Substitutions in a minibinder against an EfeO-type cupredoxin-like protein

The binder covers a patch made mostly of loops on an EfeO-type cupredoxin-like domain-containing protein from Actinomycetota. Phenylalanine, leucine, valine and proline side chains lie there among polar and charged groups.

The target sequence is: MPTIRSLLLLVILCAGGMSCSSSGTASSCAPSGPTQTVDLKDFAFEPACIGASTGSTIALRNTGSTLHTFTITGTAIDQKLDGGADGQVSLAGIAPGTYAVVCTVHPQMTATLQVT

The starting design, a helical minibinder of 78 residues, is: SSSSDEAVVKKVSKRIEEAMADGVEMKKIARLMRKLVKEYGLTGSQKKLFVKKAKIMFTPTQLAEVGGAVAEIAASAS

The predicted pose of the binder on its target:
């Protein structure tokens, strides 16, 4: 019965890598609570780890001087905010999960949204 | 610069920012910048104001990609 020892070694290697969790994008973002407002400025979202309930509304403020977007990847949500503008997005119809947020004007400007 | 110069530059800058928001790649943004400078007939003072706007509109990486167009427009402003 040497097969069981070989299977245990393979399982330990896979488990030791934590490959499903070690890509880590979803689990590295633990919001401290519901995010009411997200600031867009200096090519960044503040906070970069955003927490919200499905169906809730997130207030947005572009406190910079150039156009930014709050775009939730995999959804129809694409809110454009001119410099100095305020706005909001509704998470109505957005399933719980982890979403990438990006500014389409500045693709390196990213955040993570945890919907519960 | 005058308030009418700012209005023209704002219109040109808005068209560029909206193209960027629509996912237009930076080499096409550089071509669009050159095209709009000609289309709107920007004066030397409007070109200088546009170059100033361009420096805050792009990330440093994006500005490096369009820097040839920005430099060309700046040189043509004198």
């Amino acid at each position: 019965m040497p097969t069981i020892r070989s299977l245990l070694l393979l399982v330990i290697l896979c488990a030791g890598g934590m490959s499903c969790s070690s890509s880590g994008t979803a689990s590295s973002c633990a919001p401290s609570g519901p995010t009411q407002t997200v600031d867009l400025k200096d090519f960044a979202f503040e906070p970069a780890c955003i927490g919200a309930s499905t169906g809730s509304t997130i207030a947005l403020r572009n406190t910079g001087s150039t156009l930014h977007t709050f775009t939730i990847t995999g959804t129809a949500i694409d809110q454009k905010l001119d410099g100095g503008a305020d706005g909001q997005v509704s998470l109505a119809g957005i399933a719980p999960g982890t979403y990438a947020v990006v500014c389409t004007v500045h693709p390196q400007m990213t955040a993570t949204l945890q919907v519960t | 610069s005058s308030s009418s110069d700012e209005a023209v530059v704002k219109k040109v800058s808005k068209r560029i920012e909206e193209a960027m928001a629509d996912g237009v790649e930076m080499k096409k943004i550089a071509r669009l910048m050159r095209k709009l400078v000609k289309e709107y007939g920007l004066t030397g003072s409007q070109k200088k104001l546009f170059v100033k706007k361009a420096k805050i509109m792009f990330t440093p990486t994006q500005l490096a990609e369009v820097g040839g167009a920005v430099a060309e427009i700046a040189a043509s402003a004198s």

Every structure and every change in binding described here is computed, and none is measured.

From the binder's first helix, K14 forms a salt bridge with target D82, while E17, M20 and A21 meet target T66, L67, T104 and V105. Farther along the binder, M57, T59 and Q62 meet target F43, V105 and H106. Each mutant of the binder is made from, and compared with, the current lead, which at first is the starting design.

The first mutant changes A to Y at position 21, T to L at position 59 and Q to V at position 62. Binder A21 makes a backbone hydrogen bond to target T104, T59 rests against target F43 and H106, and Q62 hydrogen-bonds to the backbone of target V105. The mutant ranks lower. It has no reliable predicted placement, perhaps partly because valine cannot replace the glutamine's hydrogen bond.

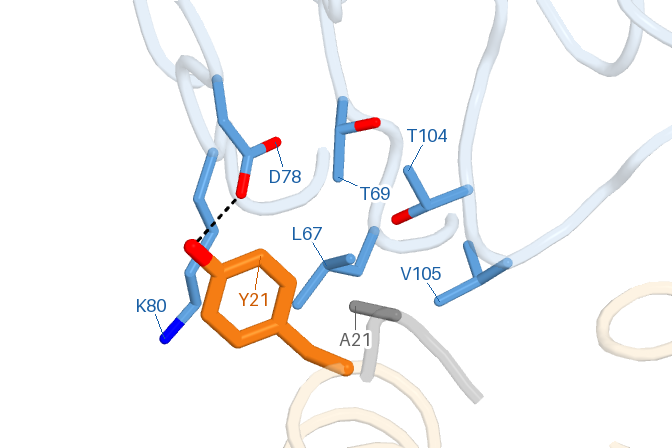
A to Y at position 21, old side chain gray and new orange, with target residues including L67, K80 and V105 in blue. The close-ups each come from a single predicted structure, whose polar contacts are dashed; the text follows the consensus of the predictions, so the two can differ.

Another mutant combines A to S at position 21, F to Y at position 58 and Q to I at position 62. A21 and Q62 make the bonds just described, and binder F58 grazes target F43. This combination ranks far lower. Its docking is uncertain; the glutamine's amide is again missing, but any of the substitutions could be responsible.

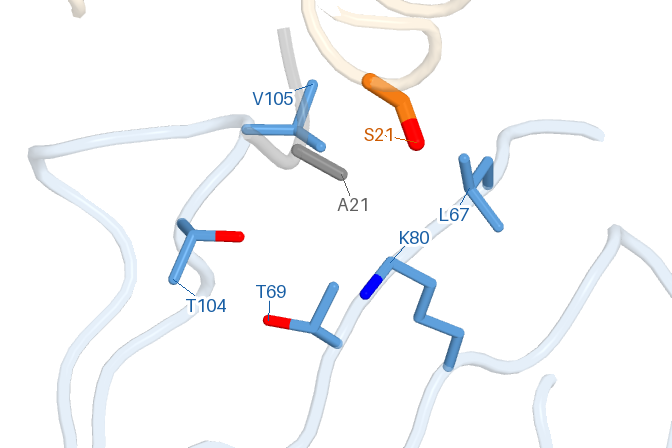
A to S at position 21, near target L67, T104 and V105.

Next come K to Y at position 14, A to N at position 21 and Q to L at position 62, replacing residues that bond to target D82, T104 and V105, respectively. The result ranks far lower. No dependable complex emerges, plausibly because a salt bridge and a side-chain hydrogen bond are removed together.

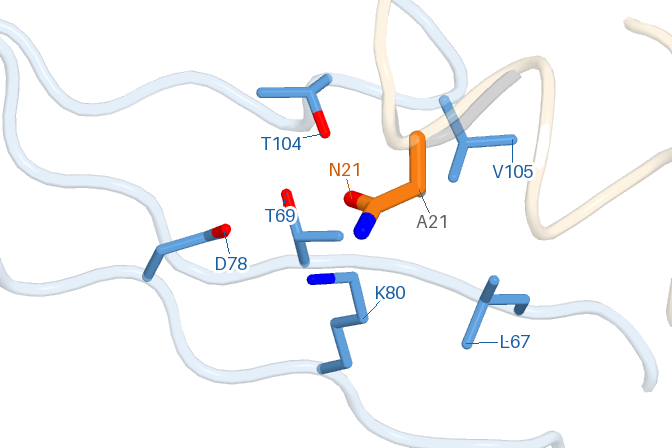
A to N at position 21, overlaid on the lead's pose near target K80, T104 and V105.

A single substitution, I to T at position 56, alters a third-helix residue that only brushes target F43, S65 and T66. It ranks far lower. The binder loses its clear placement, which such light contacts do not explain.

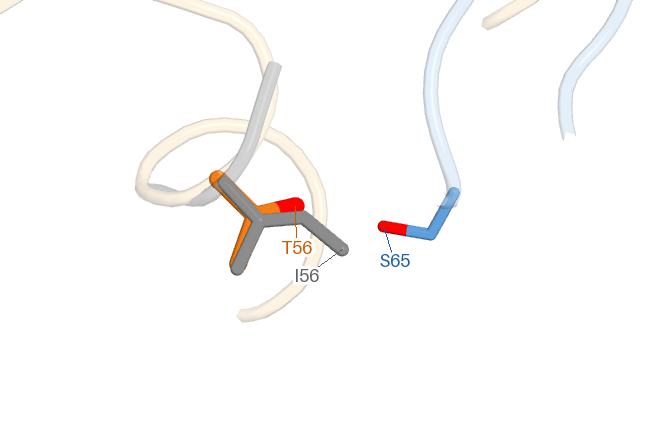
I to T at position 56, overlaid on the lead's pose beside target S65.

The following mutant has V to P at position 24, T to D at position 59 and T to D at position 61. Of the old residues, only T59 has steady contacts, with target F43 and H106. The mutant ranks higher and becomes the current lead. In the binder's loops, P24 lies against target P107 and D59 against target F43, while D61 in the fourth helix grazes target Q108. Aspartates often stabilize the start of a helix and may do so here, although the three effects are not separated.

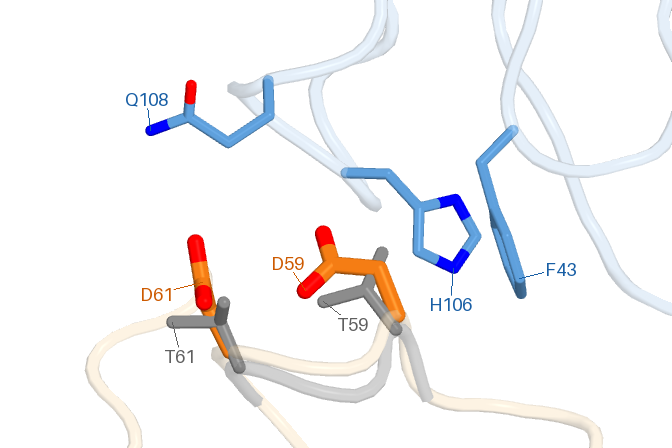
T to D at positions 59 and 61, with target F43, H106 and Q108.

I to L at position 56 exchanges the residue skimming target F43, S65 and T66 for its isomer. The design ranks far lower. With no trustworthy pose, the cause is unclear, but retaining hydrophobicity is evidently not enough.

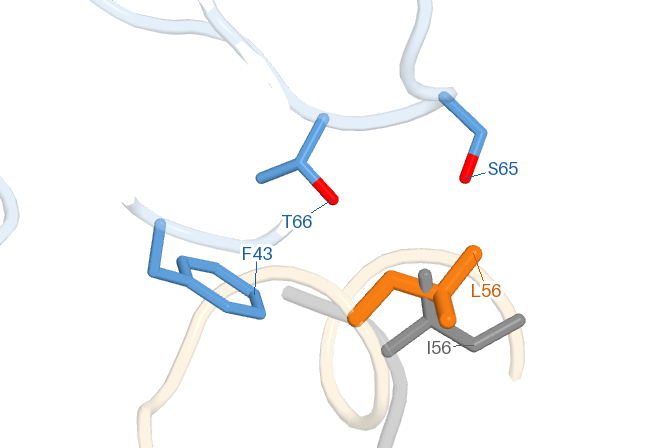
I to L at position 56, with target F43, S65 and T66.

E to R at position 17 is tried with D to S at position 59 and Q to N at position 62. E17 hydrogen-bonds to target T66 and leans on target L67, D59 meets target F43, and Q62 bonds to target V105. Together the substitutions rank far lower. The complex is poorly defined, possibly because of the reversed charge or asparagine's shorter reach.

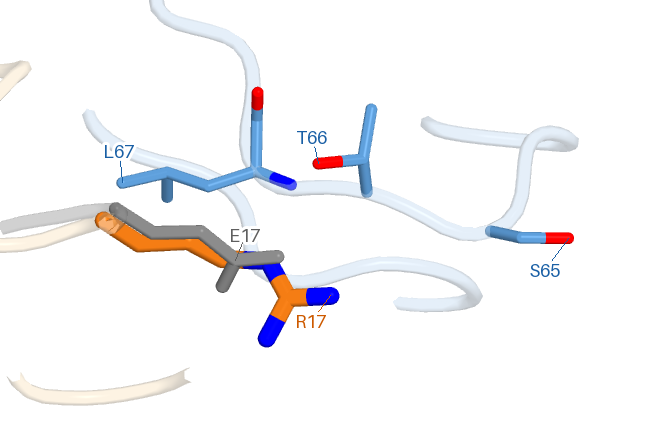
E to R at position 17, overlaid on the lead's pose near target S65, T66 and L67.

Another mutant carries A to E at position 21, M to I at position 33 and I to P at position 56. A21 bonds to target T104, M33 has no steady target contact, and I56 skims the surface. It ranks far lower. No convincing pose is found; proline may disrupt the third helix, and glutamate may sit poorly beside nonpolar target residues.

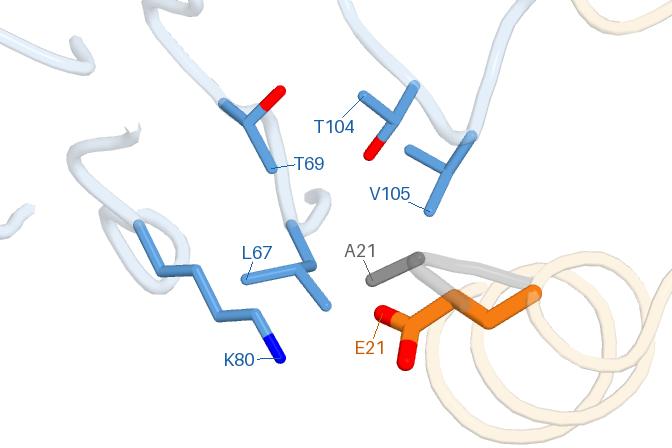
A to E at position 21, near target L67, K80 and V105.

P to V at position 24 restores the original residue where proline touches target P107. The reversion ranks higher and is carried forward. V24 has no lasting target contact, but binder E17 gains a hydrogen bond to the backbone of target L67, perhaps through a small shift of the first helix. The earlier gain therefore seems to come from one or both aspartates.

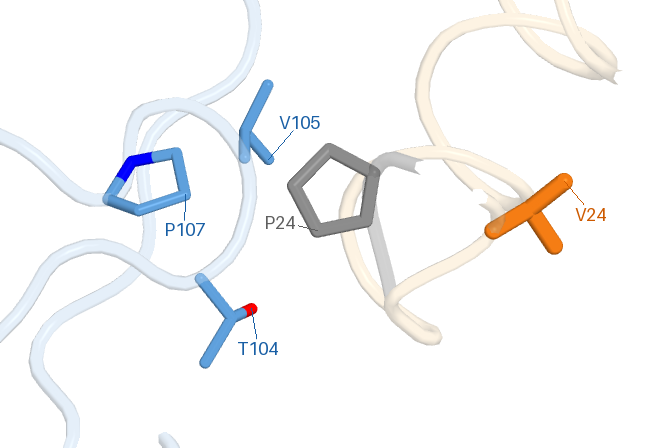
P to V at position 24, with target T104, V105 and P107.

M to D at position 20 replaces a first-helix methionine nestled against target V105. This mutant ranks far lower. Its placement is unresolved, probably because a short, charged side chain is a poor partner for valine.

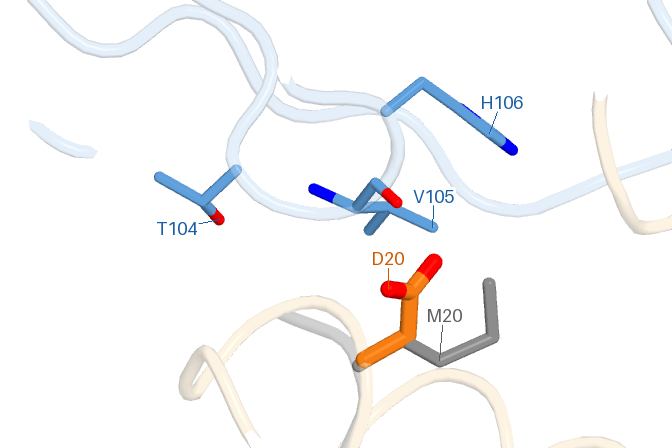
M to D at position 20, overlaid on the lead's pose near target T104, V105 and H106.

K to Y at position 14 is paired with M to R at position 57. K14 forms the salt bridge to target D82, and M57 makes a backbone hydrogen bond to target H106. The pair ranks far lower. No clear binding mode appears. Tyrosine cannot keep the salt bridge, and arginine may bring charge too near nonpolar surface.

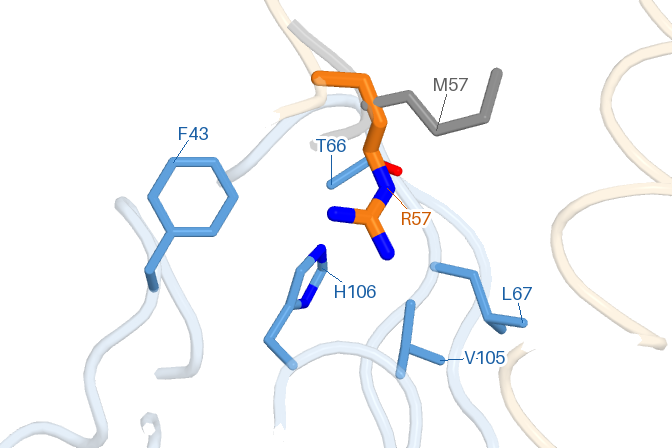
M to R at position 57, overlaid on the lead's pose near target F43, L67 and H106.

M to Y at position 20 gives the residue touching target V105 an aromatic ring. It ranks far lower. The pose is again unreliable, and with the aspartate result this suggests that the site suits a flexible, nonpolar chain.

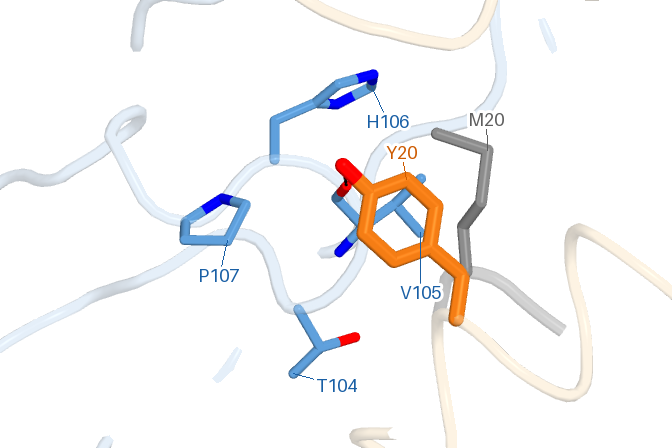
M to Y at position 20, near target V105, H106 and P107.

A to L at position 21 comes with L to R at position 32. A21 has its backbone bond to target T104, whereas L32, in the second helix, has no steady target contact. Ranking higher, this mutant becomes the current lead. L21 fits against target L67, K80 and V105, although the bond to target T104 and that from binder E17 to the backbone of target L67 are lost. Added nonpolar packing is the likely benefit, but a contribution from binder R32 cannot be excluded.

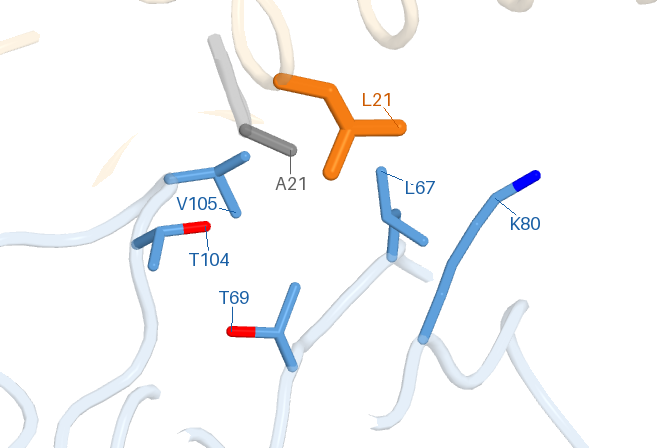
A to L at position 21, with target L67, K80 and V105.

R to E at position 15 reverses the charge of a first-helix residue with no regular partner on the target. The ranking is about the same, and the lead keeps R15. Glutamate finds no partner either, which probably explains the indifference.

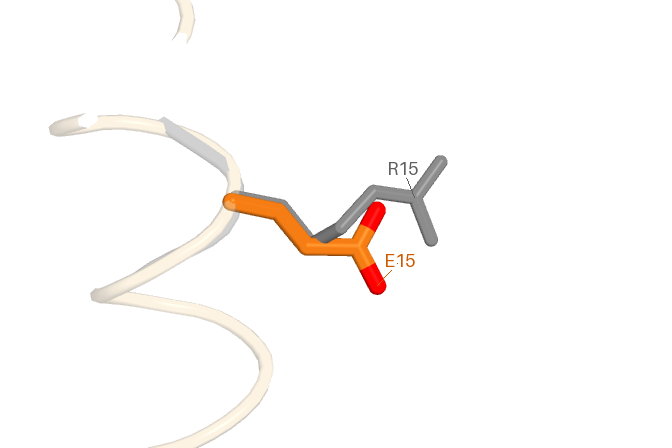
R to E at position 15, with no target residue near enough to draw.

D to E at position 61 lengthens a side chain that, in the current lead, hydrogen-bonds to target Q108. The mutant ranks about level, so D61 stays. Glutamate keeps the bond and adds packing against the same residue, suggesting that either acid serves.

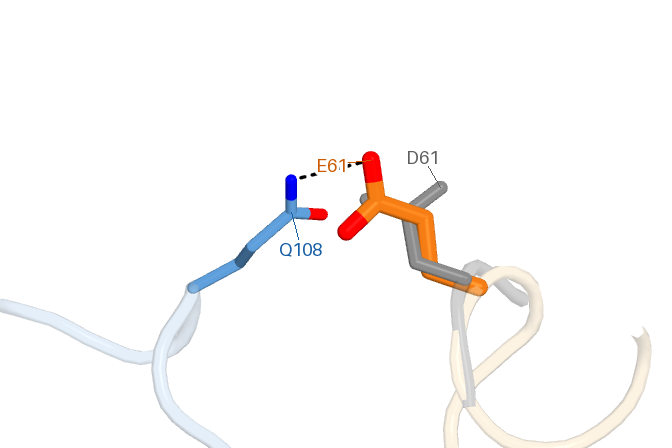
D to E at position 61, beside target Q108.

A further mutant joins V to P at position 24, K to E at position 35 and I to T at position 56. V24 and K35 lack steady target contacts, and I56 brushes target F43, S65 and T66. It ranks higher, and all three substitutions are kept. P24 now rests on target V105 as well as P107, binder E17 regains its bond to the backbone of target L67, E35 has no steady partner, and T56 retains the light contacts. Both proline and threonine were unfavorable earlier, so their effects appear to depend on context, possibly including binder L21 or E35.

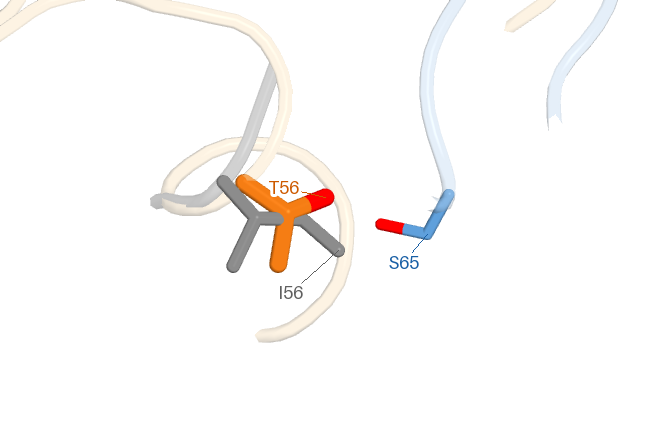
I to T at position 56, beside target S65.

L to I at position 21 is combined with P to Q at position 24 and T to K at position 56. L21 touches target L67, K80 and V105, P24 touches target V105 and P107, and T56 skims the surface. The mutant ranks far lower. I21 and K56 keep the same partners, while Q24 has no steady ones. Losing the proline's packing may matter, as may isoleucine's different branching or lysine's charge.

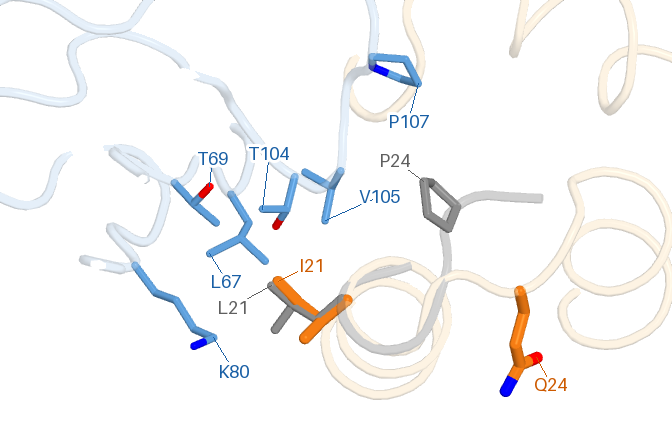
L to I at position 21 and P to Q at position 24, near target L67, K80, V105 and P107.

The best design overall carries L21, P24, R32, E35, T56, D59 and D61, and ranks far higher than the start, with a confidently predicted interface.

Its sequence is: SSSSDEAVVKKVSKRIEEAMLDGPEMKKIARRMRELVKEYGLTGSQKKLFVKKAKTMFDPDQLAEVGGAVAEIAASAS

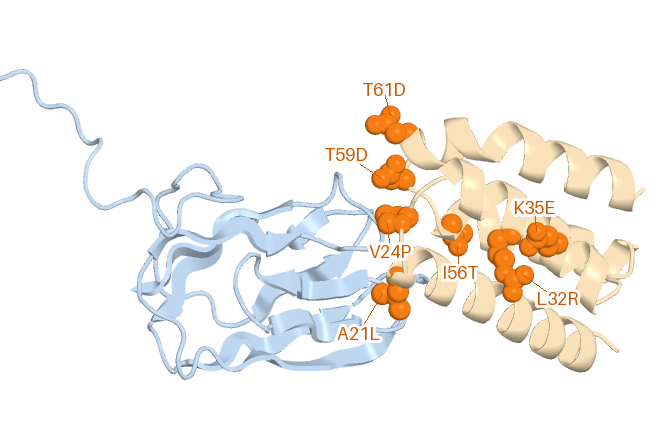
The final complex, target pale blue and binder pale orange, with side chains that differ from the start as orange spheres.

The predictions favor a binder that covers target L67, V105 and P107 with nonpolar side chains: methionine at position 20, leucine at 21 and, in this final setting, proline at 24. Polar contacts surround them. Binder K14 pairs with target D82, binder E17, K53 and Q62 hydrogen-bond to the target backbone at L67, S65 and V105, respectively, and binder M57 makes a backbone bond to target H106. Acidic residues suit the start of the fourth helix, with aspartate at 59 against target F43 and either acid at 61 near target Q108.

The predictions disfavor aspartate or tyrosine at position 20. Every mutant replacing binder K14, E17, M57 or Q62 also ranks lower, although none of these was changed alone. Position 56 calls for caution despite its light contacts: leucine is disfavored where tried, and threonine is accepted only alongside other substitutions.